Interviewer: Which surface of the target does this binder cover?

Designer: It covers a patch of helices and loops on a MaoC family dehydratase from Pseudomonadota, where aromatic rings, prolines and an isoleucine lie among polar side chains.

Interviewer: The target sequence is: MSFLEDNLGMERVIGAYTFSAEEIIDFARKYDPQPFHLDPEAAKNSIFGGLCASGWHTTAVFMKLNVASIVHATKEALKRGETPPTFGPSPGFENLKWPKPVYAGDTITYKRTVHTIRPLVSRPGWSMLTMTTKGHNQSGDEVLSFDNAAMVKLPLKTEV

The starting design, a 92-residue minibinder, is: SSPAEQALAAAFEVFGYIFGNVVLRATDDPRVHTLDVTLDDGRRLRYIARIEGDRVRVETPSGRVVYFDALKAYDEDGRPYTLKELAPVLRA

A model of the two together, with the target as the first chain:
Amino acid sequence: MSFLEDNLGMERVIGAYTFSAEEIIDFARKYDPQPFHLDPEAAKNSIFGGLCASGWHTTAVFMKLNVASIVHATKEALKRGETPPTFGPSPGFENLKWPKPVYAGDTITYKRTVHTIRPLVSRPGWSMLTMTTKGHNQSGDEVLSFDNAAMVKLPLKTEV
Amino acid sequence: SSPAEQALAAAFEVFGYIFGNVVLRATDDPRVHTLDVTLDDGRRLRYIARIEGDRVRVETPSGRVVYFDALKAYDEDGRPYTLKELAPVLRA
Repeated sequence: MSFLEDNLGMERVIGAYTFSAEEIIDFARKYDPQPFHLDPEAAKNSIFGGLCASGWHTTAVFMKLNVASIVHATKEALKRGETPPTFGPSPGFENLKWPKPVYAGDTITYKRTVHTIRPLVSRPGWSMLTMTTKGHNQSGDEVLSFDNAAMVKLPLKTEV
Repeated sequence: SSPAEQALAAAFEVFGYIFGNVVLRATDDPRVHTLDVTLDDGRRLRYIARIEGDRVRVETPSGRVVYFDALKAYDEDGRPYTLKELAPVLRA
């Protein structure tokens, strides 16, 4: 049984990230150029009360941390002489929400819960994961939530 | 983006933070949109968003009026809302 199978239903930290004003502005200039994401003075006078990140920026950081966490897990498996998991295509995200703004200076902790692992009949050795990902700021407020699925090829686990 | 488009986008984003599940829809009148909210309990609410010059006038289902420009939401007297203050106004 893999690490993923041993941790079903458990909320696991993917990583954390502090959103700087400069990074918020750089992302927004390219991808979401609204005044309250671009201009600290305009943002202070806005309904948000301060410079805040695009929701797309907070979601993109999830992918950065997710990739880094997979790379780390792969390295650790190889150090133990184990076969790391292989990830396949994902059918996308569902129920993507940004319940509260992420402000310049906020640190967001991203966590994932894997709910199910279902073997794929049509692809022996492959399974479909279902997951929820959430991000919380330093005050514990939820700032990001989404569900997704991913295909994974899990090695057979002999020690658990 | 024009100031009116920015105001409409700001209203939509603010609704997203307050309600979570909101859809902005066009109507046959290019100055009129709806902000269609689905609450956690499944109830659906429709807010009328009317472009008026550089701002957007949002009417709640109960007949309350909130104005948006590109940066702020405010009442009929021009007093700005905080996000915390606006939430119960829109939910009422």

What kind of evidence do we have?

Designer: Every structure and effect on binding here is a model's prediction, with nothing measured in the lab. Each candidate is compared with the working design, the best one so far.

Interviewer: What does E13T do in the binder's first helix?

Designer: Glu13 hydrogen-bonds to the target's Gln34 and His37 and rests on Phe36, close to Asp32. With threonine, computed binding goes up, so this change is carried forward. Thr13 loses the His37 bond, keeps Gln34 and Phe36, and adds target Phe48. Removing a negative charge near Asp32 probably relieves repulsion.

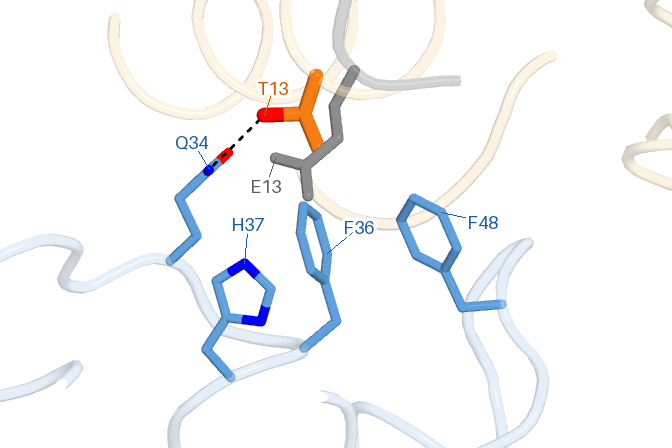
E13T, with the old side chain gray, the new one orange, and target Gln34, Phe36, His37 and Phe48 blue. Only one of the repeated predictions is pictured each time, with dashes for its possible hydrogen bonds; the text follows the consensus of the predictions, so the two can differ.

Interviewer: And A10F, a helical turn earlier?

Designer: Ala10 sits against target Phe36. This change is expected to hurt. The ring also reaches target Ile47 and Phe48, but the binder's Val14 loses Phe48 and its Tyr17 loses target Trp98. The bulk may displace its neighbours.

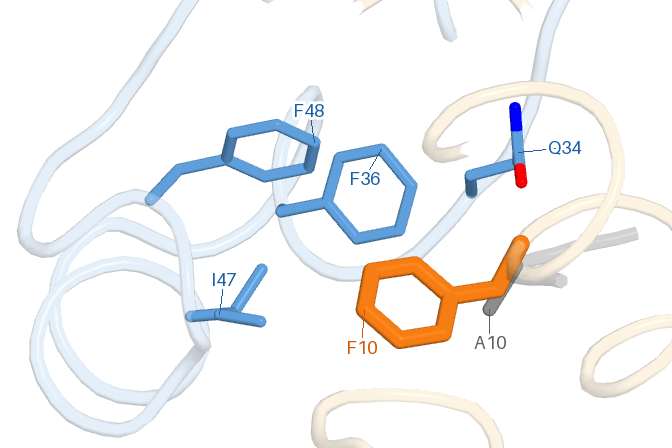
A10F beside target Gln34, Phe36, Ile47 and Phe48.

Interviewer: What about L71A, in a binder loop?

Designer: Leu71 nestles against the target's Pro35, Ala42 and Ser46, and its backbone hydrogen-bonds to that of Ile47. Computed binding falls sharply, and the binder can no longer be placed reliably. Alanine is probably too short to fill the space.

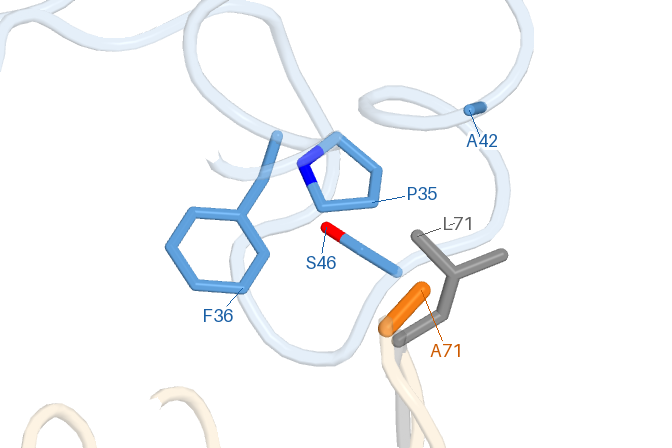
L71A near target Pro35, Phe36, Ala42 and Ser46.

Interviewer: How does Y17D fare?

Designer: Tyr17, in the binder's first helix, lies against target Phe48, Trp98, Lys100 and Pro101. Computed binding goes down. Aspartate only grazes the target's Phe48, Trp98 and Pro99, suggesting that a short, charged group cannot replace a ring on this largely nonpolar surface.

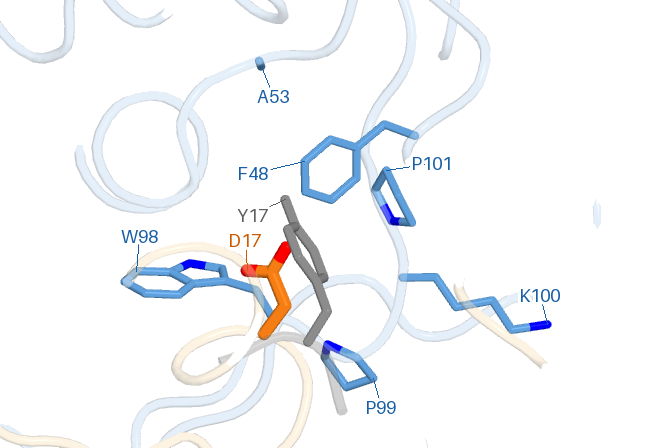
Y17D among target Phe48, Trp98, Pro99, Lys100 and Pro101.

Interviewer: What happens with A10L?

Designer: This again replaces the alanine resting on target Phe36. Computed binding holds about level, so Ala10 stays. Leucine touches target Phe36 and Phe48 while binder Val14 loses Phe48, which looks like an even trade.

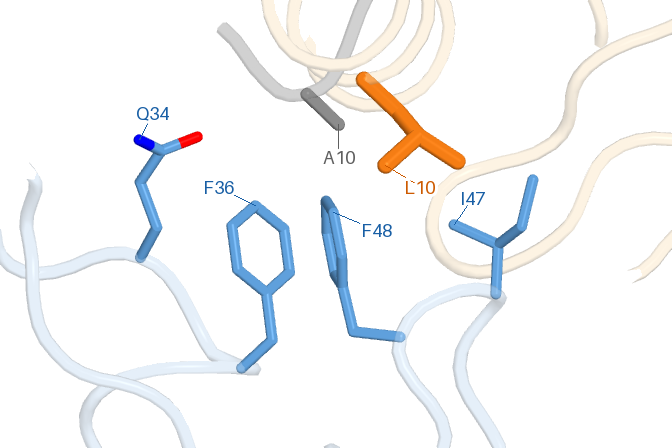
A10L beside target Gln34, Phe36, Ile47 and Phe48.

Interviewer: And L71V together with A73R?

Designer: In the binder's loop, Leu71 meets target Pro35, Ala42, Ser46 and Ile47, while Ala73 just brushes Ile47. The pair is expected to hurt badly, and no dependable bound arrangement emerges. Valine may lack leucine's reach, but its effect cannot be separated from the arginine's.

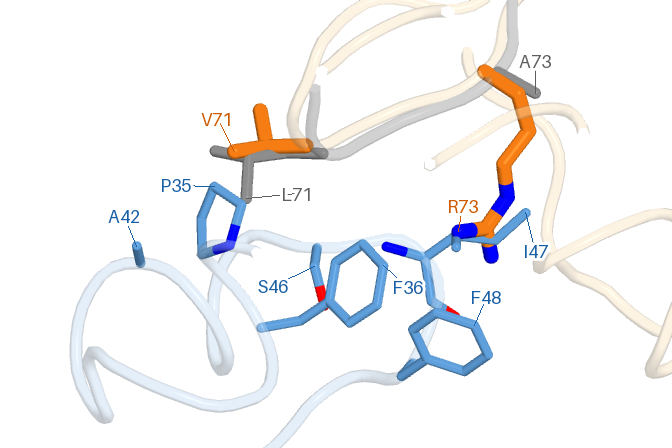
L71V and A73R overlaid on the working design's pose, near target Pro35, Ala42, Ser46 and Ile47.

Interviewer: What does V14R do?

Designer: Val14, on the binder's first helix, presses against target Ile47 and Phe48. Computed binding drops steeply, leaving the binder's position uncertain. A long, charged side chain probably fits poorly against those hydrophobic residues.

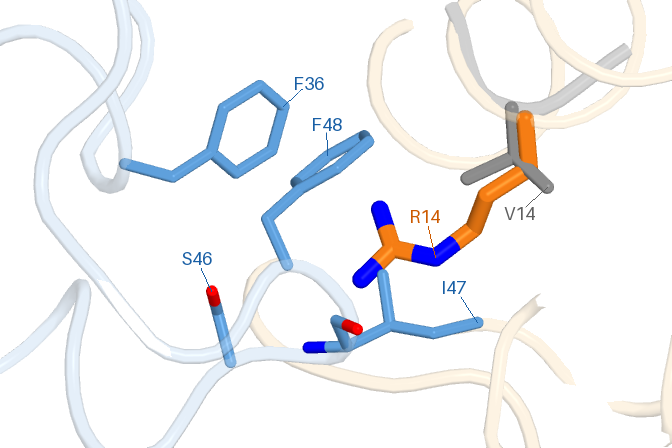
V14R overlaid on the working design's pose, with target Phe36, Ser46, Ile47 and Phe48.

Interviewer: How about A9N, in the same helix?

Designer: Ala9 hardly reaches target Gln34. Computed binding is essentially unchanged, and the working design keeps alanine. Asparagine makes the same glancing contact, so this position seems peripheral.

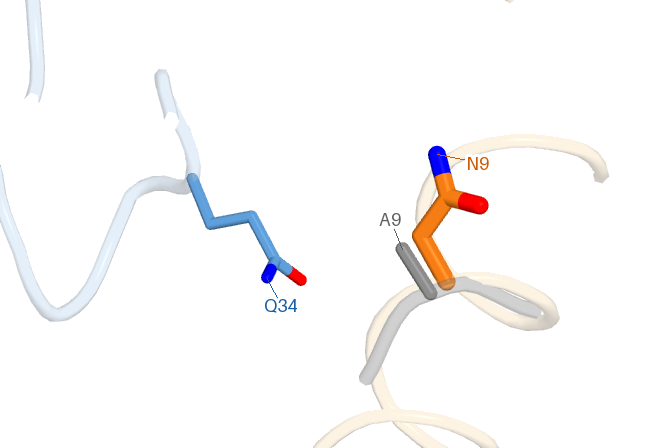
A9N next to target Gln34.

Interviewer: What comes of pairing Y17W with K72Y?

Designer: Binder Tyr17 contacts target Phe48, Trp98, Lys100 and Pro101, and Lys72, in the binder's loop, touches target Asn45 and Ser46. This candidate is expected to hurt binding severely. It has no trustworthy placement to inspect. Either larger side chain could crowd the interface, and neither can be singled out.

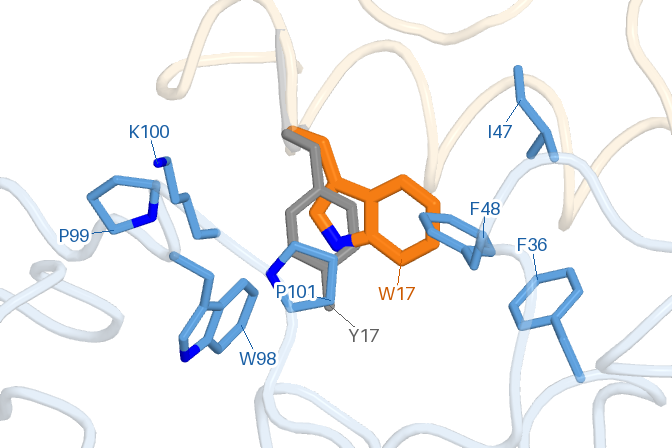
Y17W overlaid on the working design's pose, with target Phe48, Trp98, Lys100 and Pro101.

Interviewer: And L71A with Y81F?

Designer: Binder Leu71 fills the space by target Pro35, Ala42 and Ser46, while Tyr81, also in a binder loop, skims target Ile47. Computed binding goes far down, again without a reliable complex. L71A does that alone, so we learn little about Y81F.

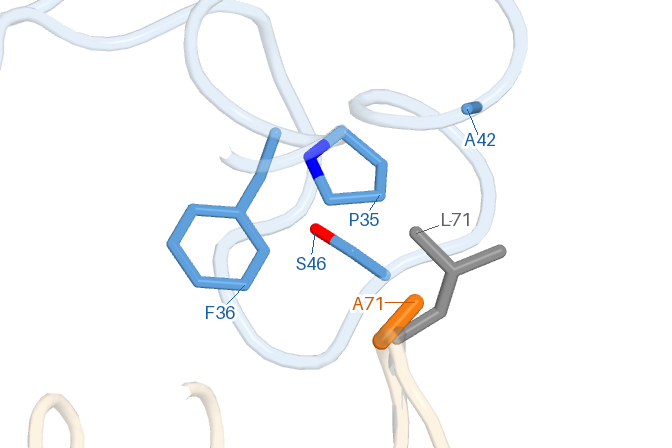
L71A with target Pro35, Phe36, Ala42 and Ser46.

Interviewer: What is the prediction for V14W?

Designer: It replaces the valine lying against target Ile47 and Phe48, and is expected to hurt greatly. The binder finds no convincing position. Since tryptophan and arginine fare alike, size may matter here beyond charge.

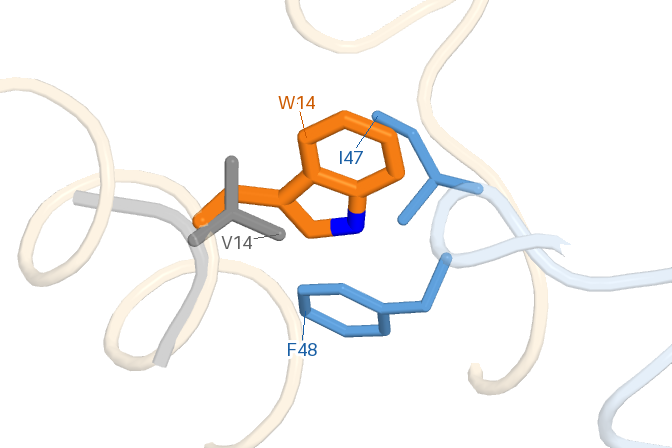
V14W overlaid on the working design's pose, beside target Ile47 and Phe48.

Interviewer: How do Y17F and L86A fare together?

Designer: The binder's Tyr17 ring meets target Phe48, Trp98, Lys100 and Pro101, and Leu86, in its second helix, leans on target Ile47. Computed binding rises, and both changes join E13T in the working design. Phe17 keeps the ring's contacts, Ala86 nearly lets go of Ile47, and binder Leu83 gains a backbone-to-backbone hydrogen bond with Ile47. Losing the hydroxyl may suit the nonpolar patch, or alanine may let the helix settle closer. The credit belongs to the pair.

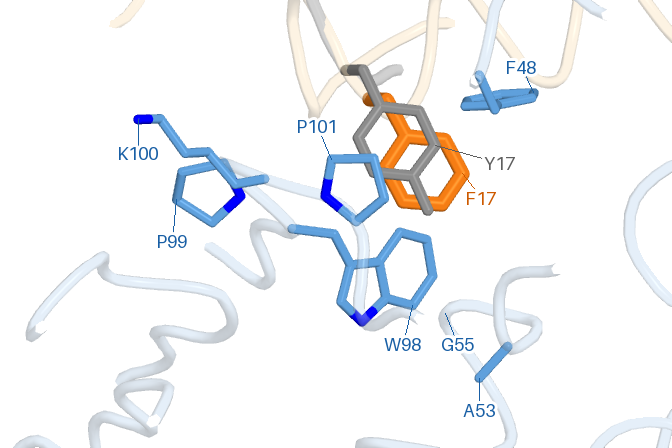
Y17F among target Phe48, Trp98, Lys100 and Pro101.

Interviewer: What about L83F, in that second helix?

Designer: Besides its backbone bond, Leu83 touches target Ile47, Phe48 and Pro101. Phenylalanine is expected to hurt. It retains all those interactions, and binder Lys72 picks up target Ser46, so the contacts do not explain the decline.

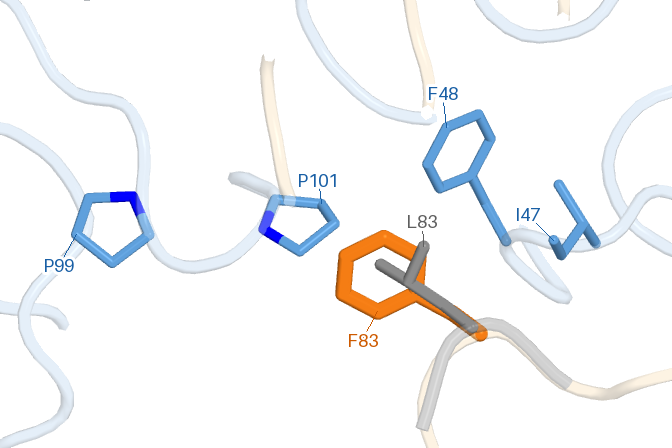
L83F near target Ile47, Phe48, Pro99 and Pro101.

Interviewer: And G16Q, in the first helix?

Designer: Binder Gly16 has no consistent contact with the target. Glutamine is expected to help, and it enters the working design. Gln16 lies against target Trp98, and the backbone of binder Ala10 gains a hydrogen bond to target Gln34. The added packing may be responsible, and replacing flexible glycine may also steady the helix.

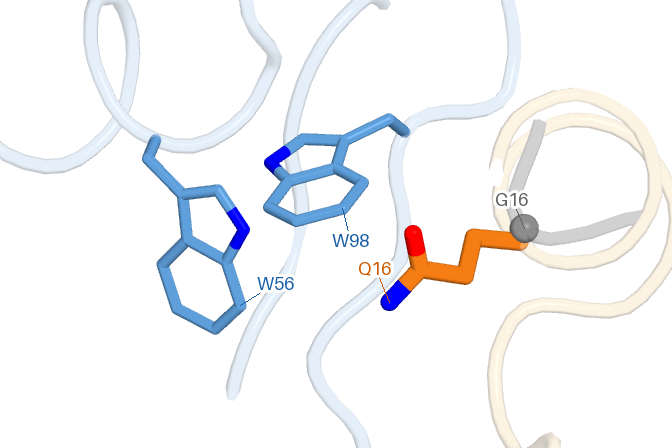
G16Q beside target Trp56 and Trp98.

Interviewer: What does F17D do?

Designer: Binder Phe17 rests on target Phe48, Trp98, Lys100 and Pro101. Computed binding goes down by a wide margin. Aspartate makes only faint contact with the target's Phe48, Trp98, Pro99 and Pro101. As with Y17D, the likely cost is lost ring packing and a charge in nonpolar surroundings.

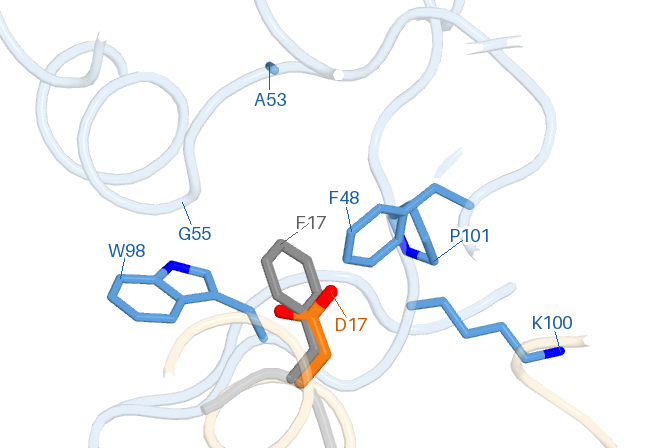
F17D among target Phe48, Trp98, Lys100 and Pro101.

Interviewer: How does L71F fare?

Designer: Binder Leu71 sits against target Pro35, Ala42 and Ser46, with its backbone bonded to Ile47. Computed binding plunges. Phenylalanine preserves those contacts, though binder Ala10 loses its bond to target Gln34. That hardly accounts for so large a fall, but the ring may shift how the binder sits.

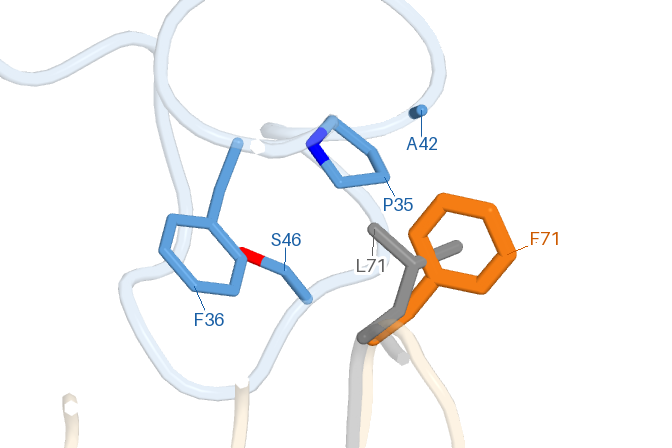
L71F near target Pro35, Phe36, Ala42 and Ser46.

Interviewer: Which candidate is best overall?

Designer: The one carrying E13T, G16Q, Y17F and L86A. Its computed binding is far better than the starting design's, and its interface is predicted with confidence. Its sequence is: SSPAEQALAAAFTVFQFIFGNVVLRATDDPRVHTLDVTLDDGRRLRYIARIEGDRVRVETPSGRVVYFDALKAYDEDGRPYTLKEAAPVLRA

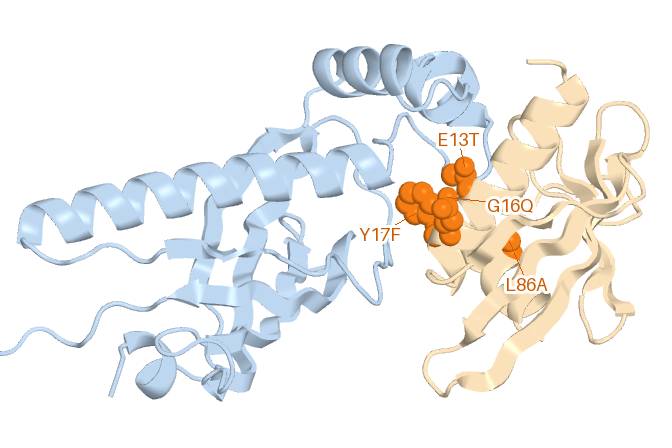
The whole final complex, with the target pale blue, the binder pale orange, and side chains that differ from the start as orange spheres.

Interviewer: So what does this target want from a binder?

Designer: The predictions favor closely fitted nonpolar side chains around the target's Phe36, Ile47, Phe48 and Trp98. On the binder, that means a compact valine at 14, a ring at 17, and leucines at 71 and 83, whose backbones both hydrogen-bond to target Ile47. Phe17 is favored in combination with Ala86.

They also favor neutral polar residues in the binder's first helix, with Thr13 bonding to target Gln34 and Gln16 covering target Trp98. Binder Asp40 forms a salt bridge with target Lys97 in the final model, though no candidate probes its value.

They disfavor acidic residues at binder positions 13 and 17, bulk at 14, phenylalanine at 10 or 83, and either shrinking or enlarging Leu71.